The starting design is a 69-residue minibinder set against the prolyl 4-hydroxylase alpha subunit Fe(2+) 2OG dioxygenase domain-containing protein of Streptomyces monashensis. Every structure and binding outcome here is a computational prediction, and none comes from an assay.

Target sequence: MFDRIDAKADPFLHFTCPEFYTPDAAAVLLDWLKTTPQWKVRRTEYWEANAFFVTASGLSLQVQGLFSAQLIGAVKRRLESVYEVKLSPNIFIEAYRHEDGHQTVVHTDHRPEAVGEADYLTHRVITYLNDGWDESMGGRLRMFRQPAGDAEPVLARQYAPLHNTAASLAVSERSLHQVERMDHGRRYSLVWSFRTEDGRTQSPDARPNAFTS

Starting binder: MIFINVHSYLLDFVRSREDLEEFREELEEEGEFDRSNRSLFDLFEREYFDNGNSVDEIIDILFKKYGPQ

This is the structural model for those sequences.
Amino acid sequence: MFDRIDAKADPFLHFTCPEFYTPDAAAVLLDWLKTTPQWKVRRTEYWEANAFFVTASGLSLQVQGLFSAQLIGAVKRRLESVYEVKLSPNIFIEAYRHEDGHQTVVHTDHRPEAVGEADYLTHRVITYLNDGWDESMGGRLRMFRQPAGDAEPVLARQYAPLHNTAASLAVSERSLHQVERMDHGRRYSLVWSFRTEDGRTQSPDARPNAFTS
Amino acid sequence: MIFINVHSYLLDFVRSREDLEEFREELEEEGEFDRSNRSLFDLFEREYFDNGNSVDEIIDILFKKYGPQ
């Protein structure tokens, strides 16, 4: 489970993983996301999607087993190894369903006023559960480089939300990204959010071993 | 505790100040009540108990704060 990663420091620290869950786990999770009654439309100035927080009360025993302390611990330890940081065991897991017209604008998750607080998140993993995604649907994860001054961000990388793949990023002032507008269909994701034990932002100039050539 | 995470337990099960204190004590006994949990406890206590917001309203607040990025 998520043994193969491709880590890059450009435009900012992130990695991708082509097989995050076992195939059977990915299938169970996708079926749950397609059938759960928990979806609620949520809208802010910056994004719109159907979303809910993953909690125990809405889950079958089978699905609860896919969010076990053992699995959460394994994901945490893998992130600690890749980014070379120490992470708090306190995490958030959110479910998202993007549909026609849903997107996020270009932004960073970095909130400089919140650094060090318990609710400041420093590392995220987005896992995609989409059996049948194609290029006409949209919803790619787009990552940007910020030029000097007031120039517009420049698209540097994009990743398709392919079934049972993941993208992870380290939150910083450089972590500019967006979810591309969905043109049609449904795009499911589970977002795992972690923070460093001290709540400090990992330096975007850090070069852990996984990120060197 | 055998729940997904701390905020999951707050949203699902804490409905009195006694519930909140008992949960805090349990985390302390397990060595798991640290700075990462304190802000969540403060947010839940403020919004649920002090301000009288429903769990659904608190979930909306959390999504505005932590939403997909």

The binder's helix 1 lies along target F53, F92 and T55 to S57, while its helix 3 reaches target N90 and A118. Helix 4 sets binder F63 against target strands bearing R42, W47, F53 and Y96, and the tail continues toward target R124 and H177. Each step modifies the parent, meaning the best design so far.

Step 1 makes V6F and Y66F, which per the model probably leave affinity unaltered. Binder F6 rests against target N90, which valine only grazed. Binder F66 gives up the tyrosine's hydrogen bonds to target D119 but stays against target F92, and its backbone bonds to target R124. The hydroxyl looks dispensable, although the two substitutions could offset each other. The parent stays.

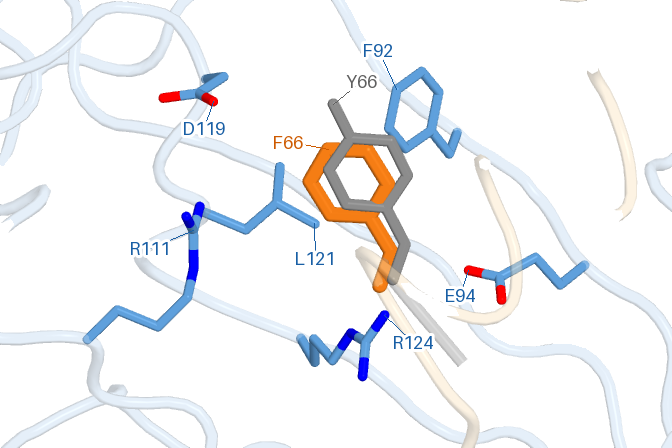
Y66F near target F92, D119 and R124, with the old side chain in gray, the new one in orange and target residues in blue. Only one of the repeated predictions is pictured each time, with dashes for its possible hydrogen bonds; only those that persist from model to model count as bonds in the text.

Step 2 makes D12L, and the takeaway is that predicted binding deteriorates. In helix 1, the aspartate hydrogen-bonds to target T55 and S57 and to the backbone of target A56 and S57. Leucine still touches T55 and S57 but cannot accept those bonds, and binder S8 also loses its bond to target A56. This loop appears to need a polar partner, and the substitution is dropped.

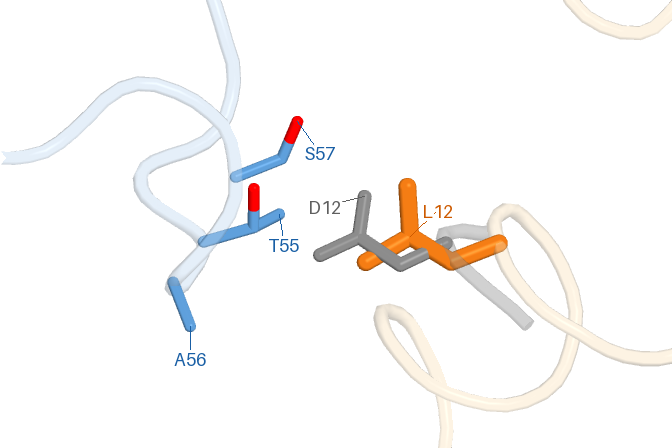
D12L beside target T55, A56 and S57.

Step 3 makes Q69N, which matches the parent in the prediction. The binder's terminal residue trades a backbone hydrogen bond to target H177 for contact with target R124 and I126, while the backbone of binder P68 picks up target H107. The tail seems to have comparable ways to settle. Q69 stays.

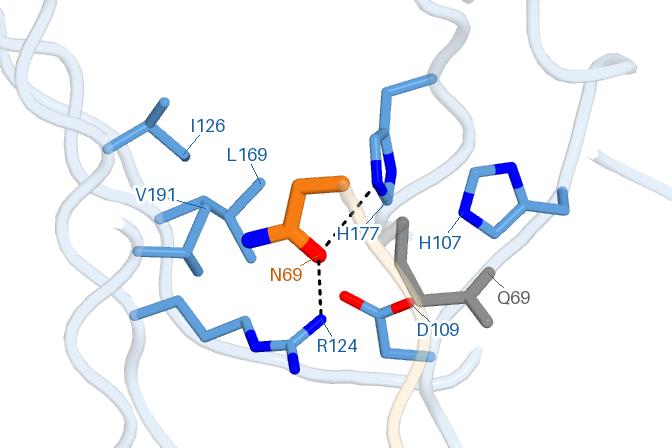
Q69N among target H107, R124, I126 and H177.

Step 4 makes V6T and R38L, after which the binder is expected to show the same affinity as the parent. The hydroxyl of binder T6 hydrogen-bonds to target N90, which valine scarcely reached. Binder position 38, in helix 3, has no lasting target contact as arginine or leucine. The tail gains contacts with target Y96, H107 and S189 but loses its bond to R124. Neither substitution is kept.

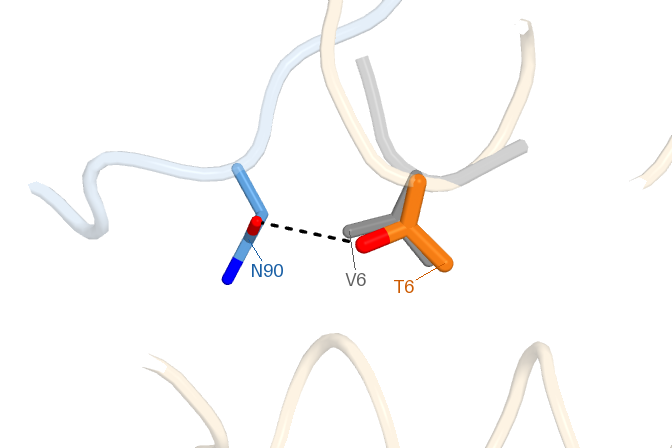
V6T next to target N90.

Step 5 makes D60E, following which the modelled complex shows unchanged binding. Either acid at this helix 4 position of the binder forms a salt bridge with target R42, presumably because the flexible arginine accommodates the extra methylene. D60 stays.

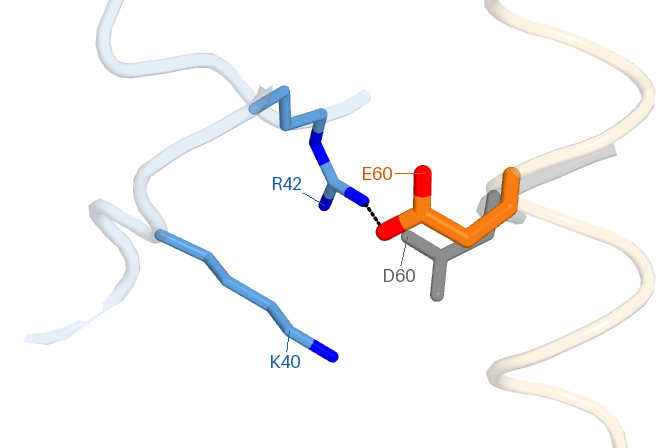
D60E with target K40 and R42.

Step 6 makes F63V, and predicted binding stays put. Valine retains target R42, F52 and F53 but no longer reaches W47, A51, E94 or Y96. Binder Y66 now leans on target F53, which may compensate. The phenylalanine's broad footprint evidently overstates how much depends on it, but the parent is retained.

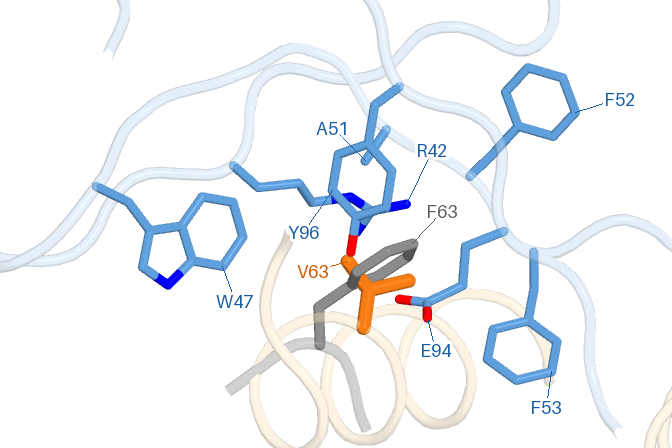
F63V against target R42, W47, F52, F53 and Y96.

Step 7 makes I59Y, which per the model probably lowers affinity. Binder I59 lies against target F53 from helix 4. With tyrosine the complex cannot be placed reliably, so there are no new contacts to interpret. The larger polar ring may not fit, though that is a guess. I59 stays.

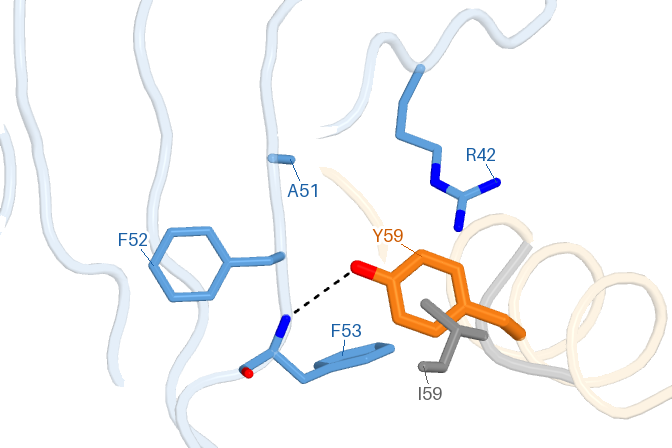
I59Y near target R42, F52 and F53.

Step 8 makes I4A, and the upshot is that computed binding holds steady. In the binder's N-terminal loop, isoleucine covers target V54, T55 and F67, whereas alanine only brushes target A69 and P89. Binder F3 moves onto target V54 and L59, so a neighbor apparently takes over the hydrophobic role. The parent is unchanged.

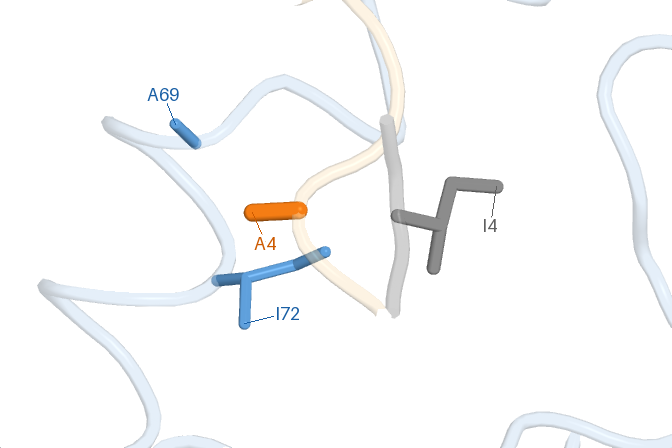
I4A near target A69 and I72, with the old binder laid onto the new pose.

Step 9 makes P68S, which is predicted to outperform the parent. In the binder's tail, proline lies against target W47, Y96 and T104. Serine instead hydrogen-bonds to target D109 and, through its backbone, to target Y96 and R124. Binder Q69 adds contact with target Y96 and a bond to H98, though binder G67 lets go of R124. Serine supplies a hydroxyl, a backbone NH and freedom that proline lacks, which plausibly suits this polar pocket. This design becomes the parent.

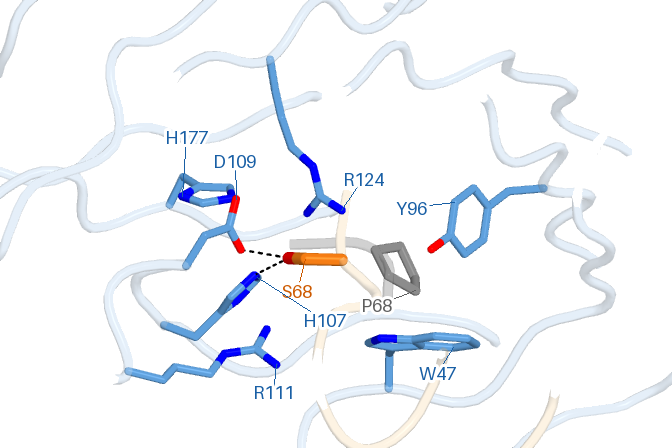
P68S among target W47, Y96, D109 and R124.

Step 10 makes F3L, after which expected affinity is level with the parent's. Binder F3 only skims target I72, and leucine is similarly loose against target I72 and P89. One marginal hydrophobic contact replaces another, and the substitution is set aside.

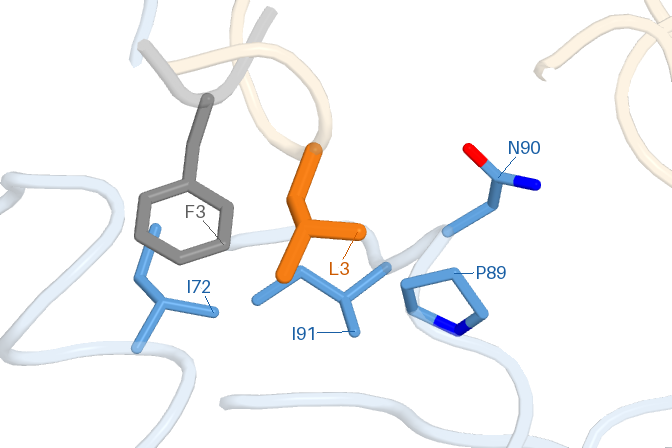
F3L near target I72 and P89, with the old binder laid onto the new pose.

Step 11 makes F3L and H7I, following which the modelled complex shows improved binding. Binder L3 now settles against target V54, T55 and F67. In helix 1, binder I7 keeps the histidine's contact with target F92 and gives up a hydrogen bond to target Y120. A nonpolar side chain may suit that aromatic surface better. Since F3L alone was neutral, H7I is implicated, but it may work only in combination. Both are carried forward.

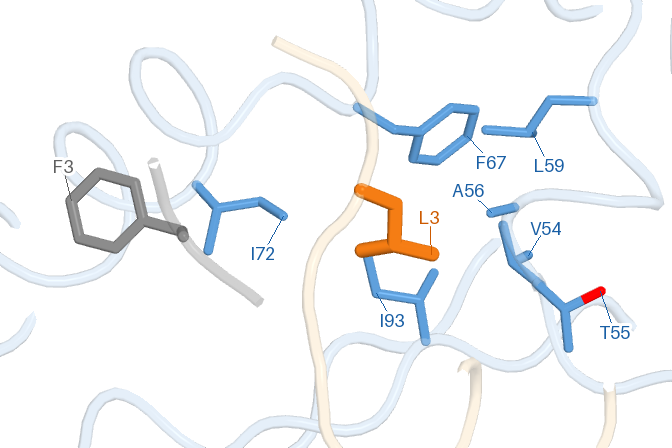
F3L by target V54, T55 and F67, with the old binder laid onto the new pose.

Step 12 makes I4R, and predicted binding goes up. Binder I4 has no persistent target contact in this parent, whereas R4 forms backbone-to-backbone hydrogen bonds with target P89 and I91. Binder L3 shifts from target V54 and T55 to P89, and binder I7 gains target F53. The benefit seems to come from a reseated N-terminal loop, although backbone contacts do not explain why arginine encourages it. I4R joins the parent.

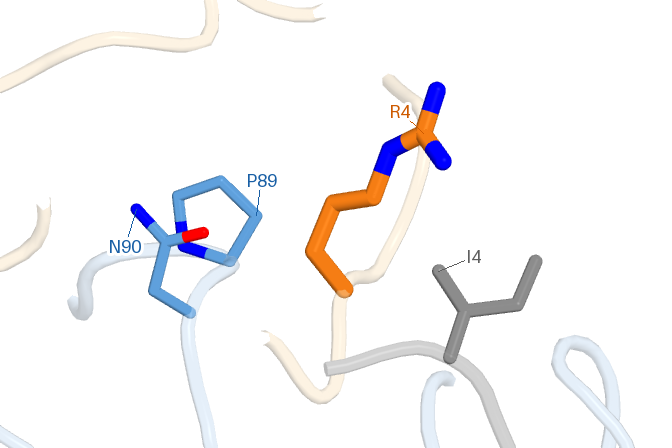
I4R beside target P89 and N90, with the old binder laid onto the new pose.

Step 13 makes S39E, which per the model probably weakens affinity. In helix 3, binder S39 just reaches target D119, while glutamate finds no stable partner. Repulsion between the two acids is one possible cause. The backbone bonds from binder R4 to target P89 and I91 also disappear, so the loss may not be purely local. S39 stays.

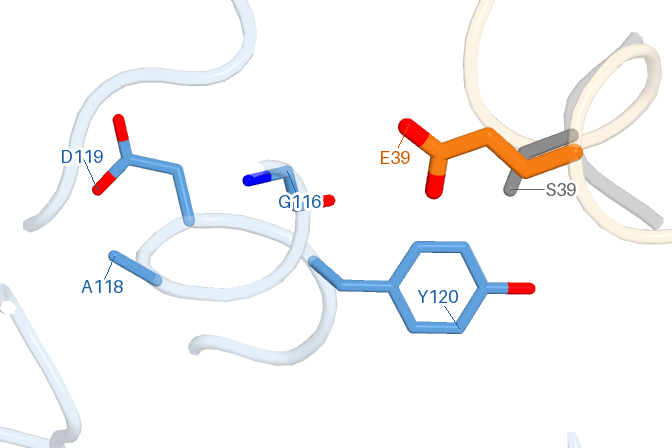
S39E near target A118, D119 and Y120.

Step 14 makes D12T, and the takeaway is poorer predicted binding. Threonine makes only glancing contact with target T55 and S57, and the aspartate's hydrogen bonds are gone. Taken with D12L, this suggests that polarity alone is insufficient and that the loop favors the reach and paired acceptor oxygens of a carboxylate. D12 stays.

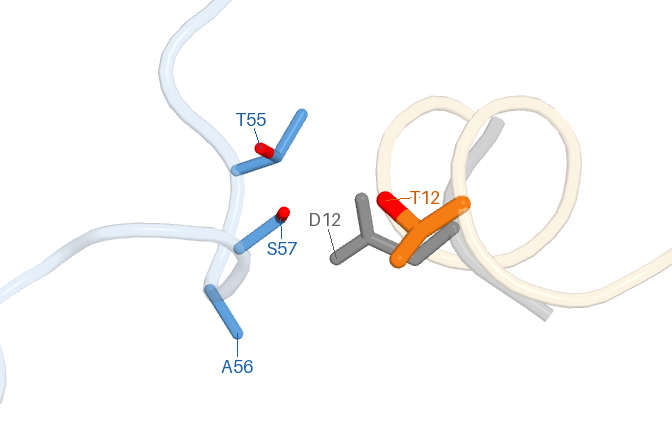
D12T beside target T55, A56 and S57.

Step 15 makes S36G, which comes out ahead of the parent in the prediction. Binder S36, in helix 3, sits against target A118 and R195, while glycine hardly meets R195. Around it, binder N37 gains a hydrogen bond to target R195, binder E32 gains one to target N90, and binder R4 comes against N90. Removing the side chain may let its neighbors approach more closely. S36G is carried forward.

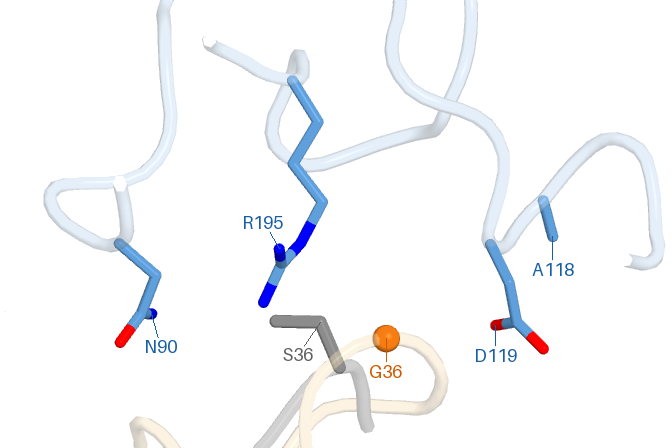
S36G among target N90, A118 and R195.

Step 16 makes I2F and E32Q, after which the binder is expected to be on a par with the parent. Binder position 2 stays at the fringe of target P89 with either side chain. Binder Q32, in a loop, reproduces the glutamate's contact with target P89 and hydrogen bond to N90, suggesting that the bond needs no charge. Neither substitution is kept.

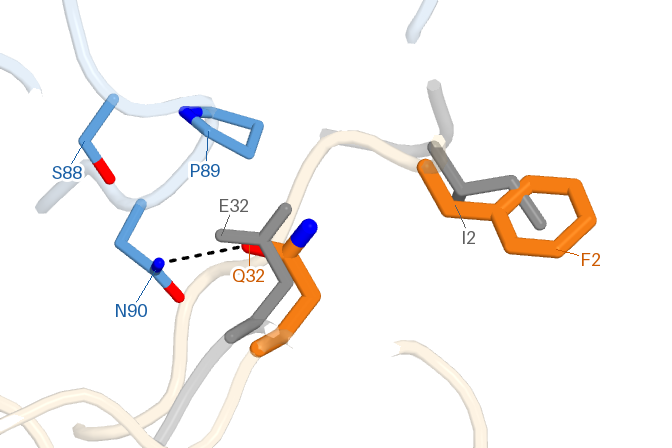
E32Q and I2F near target S88, P89 and N90.

The best design is the one from step 15, carrying F3L, I4R, H7I, S36G and P68S. It is predicted to bind far better than the start, with a confidently modelled interface.

Final binder: MILRNVISYLLDFVRSREDLEEFREELEEEGEFDRGNRSLFDLFEREYFDNGNSVDEIIDILFKKYGSQ

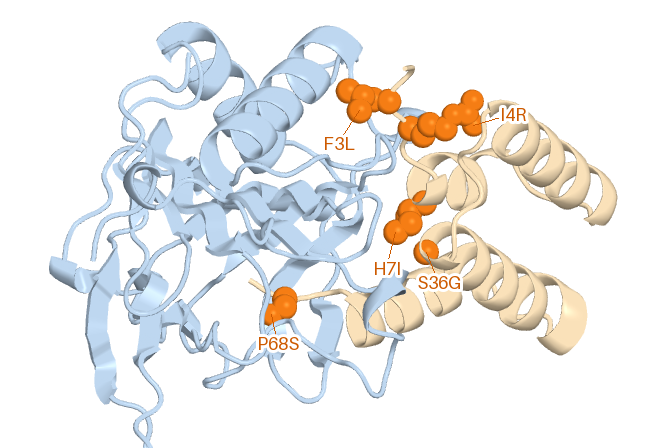
The whole final complex, with the target in pale blue, the binder in pale orange and side chains that differ from the start as orange spheres.

For this target, the predictions favor a nonpolar center with well-placed hydrogen bonds around it. Binder I7, L11, I59, L62, F63 and Y66 cover the surface around target F53 and F92. Position 63 tolerates valine, while tyrosine at 59 is best avoided. Binder position 12 favors aspartate against target T55 to S57, with both leucine and threonine predicted to weaken binding. Either acid at binder position 60 pairs with target R42.

At the edges, the predictions favor serine over proline at binder position 68, where it can bond to target Y96, D109 and R124. They also favor an N-terminal loop, here with L3 and R4, whose backbone pairs with target P89 and I91. In helix 3, they prefer glycine at binder position 36, with its neighbors bonding to target N90 and R195, and disfavor glutamate at 39, near target D119. The substitutions tried at binder positions 2, 6, 32, 38 and 69, most of them made in pairs, leave predicted binding about the same.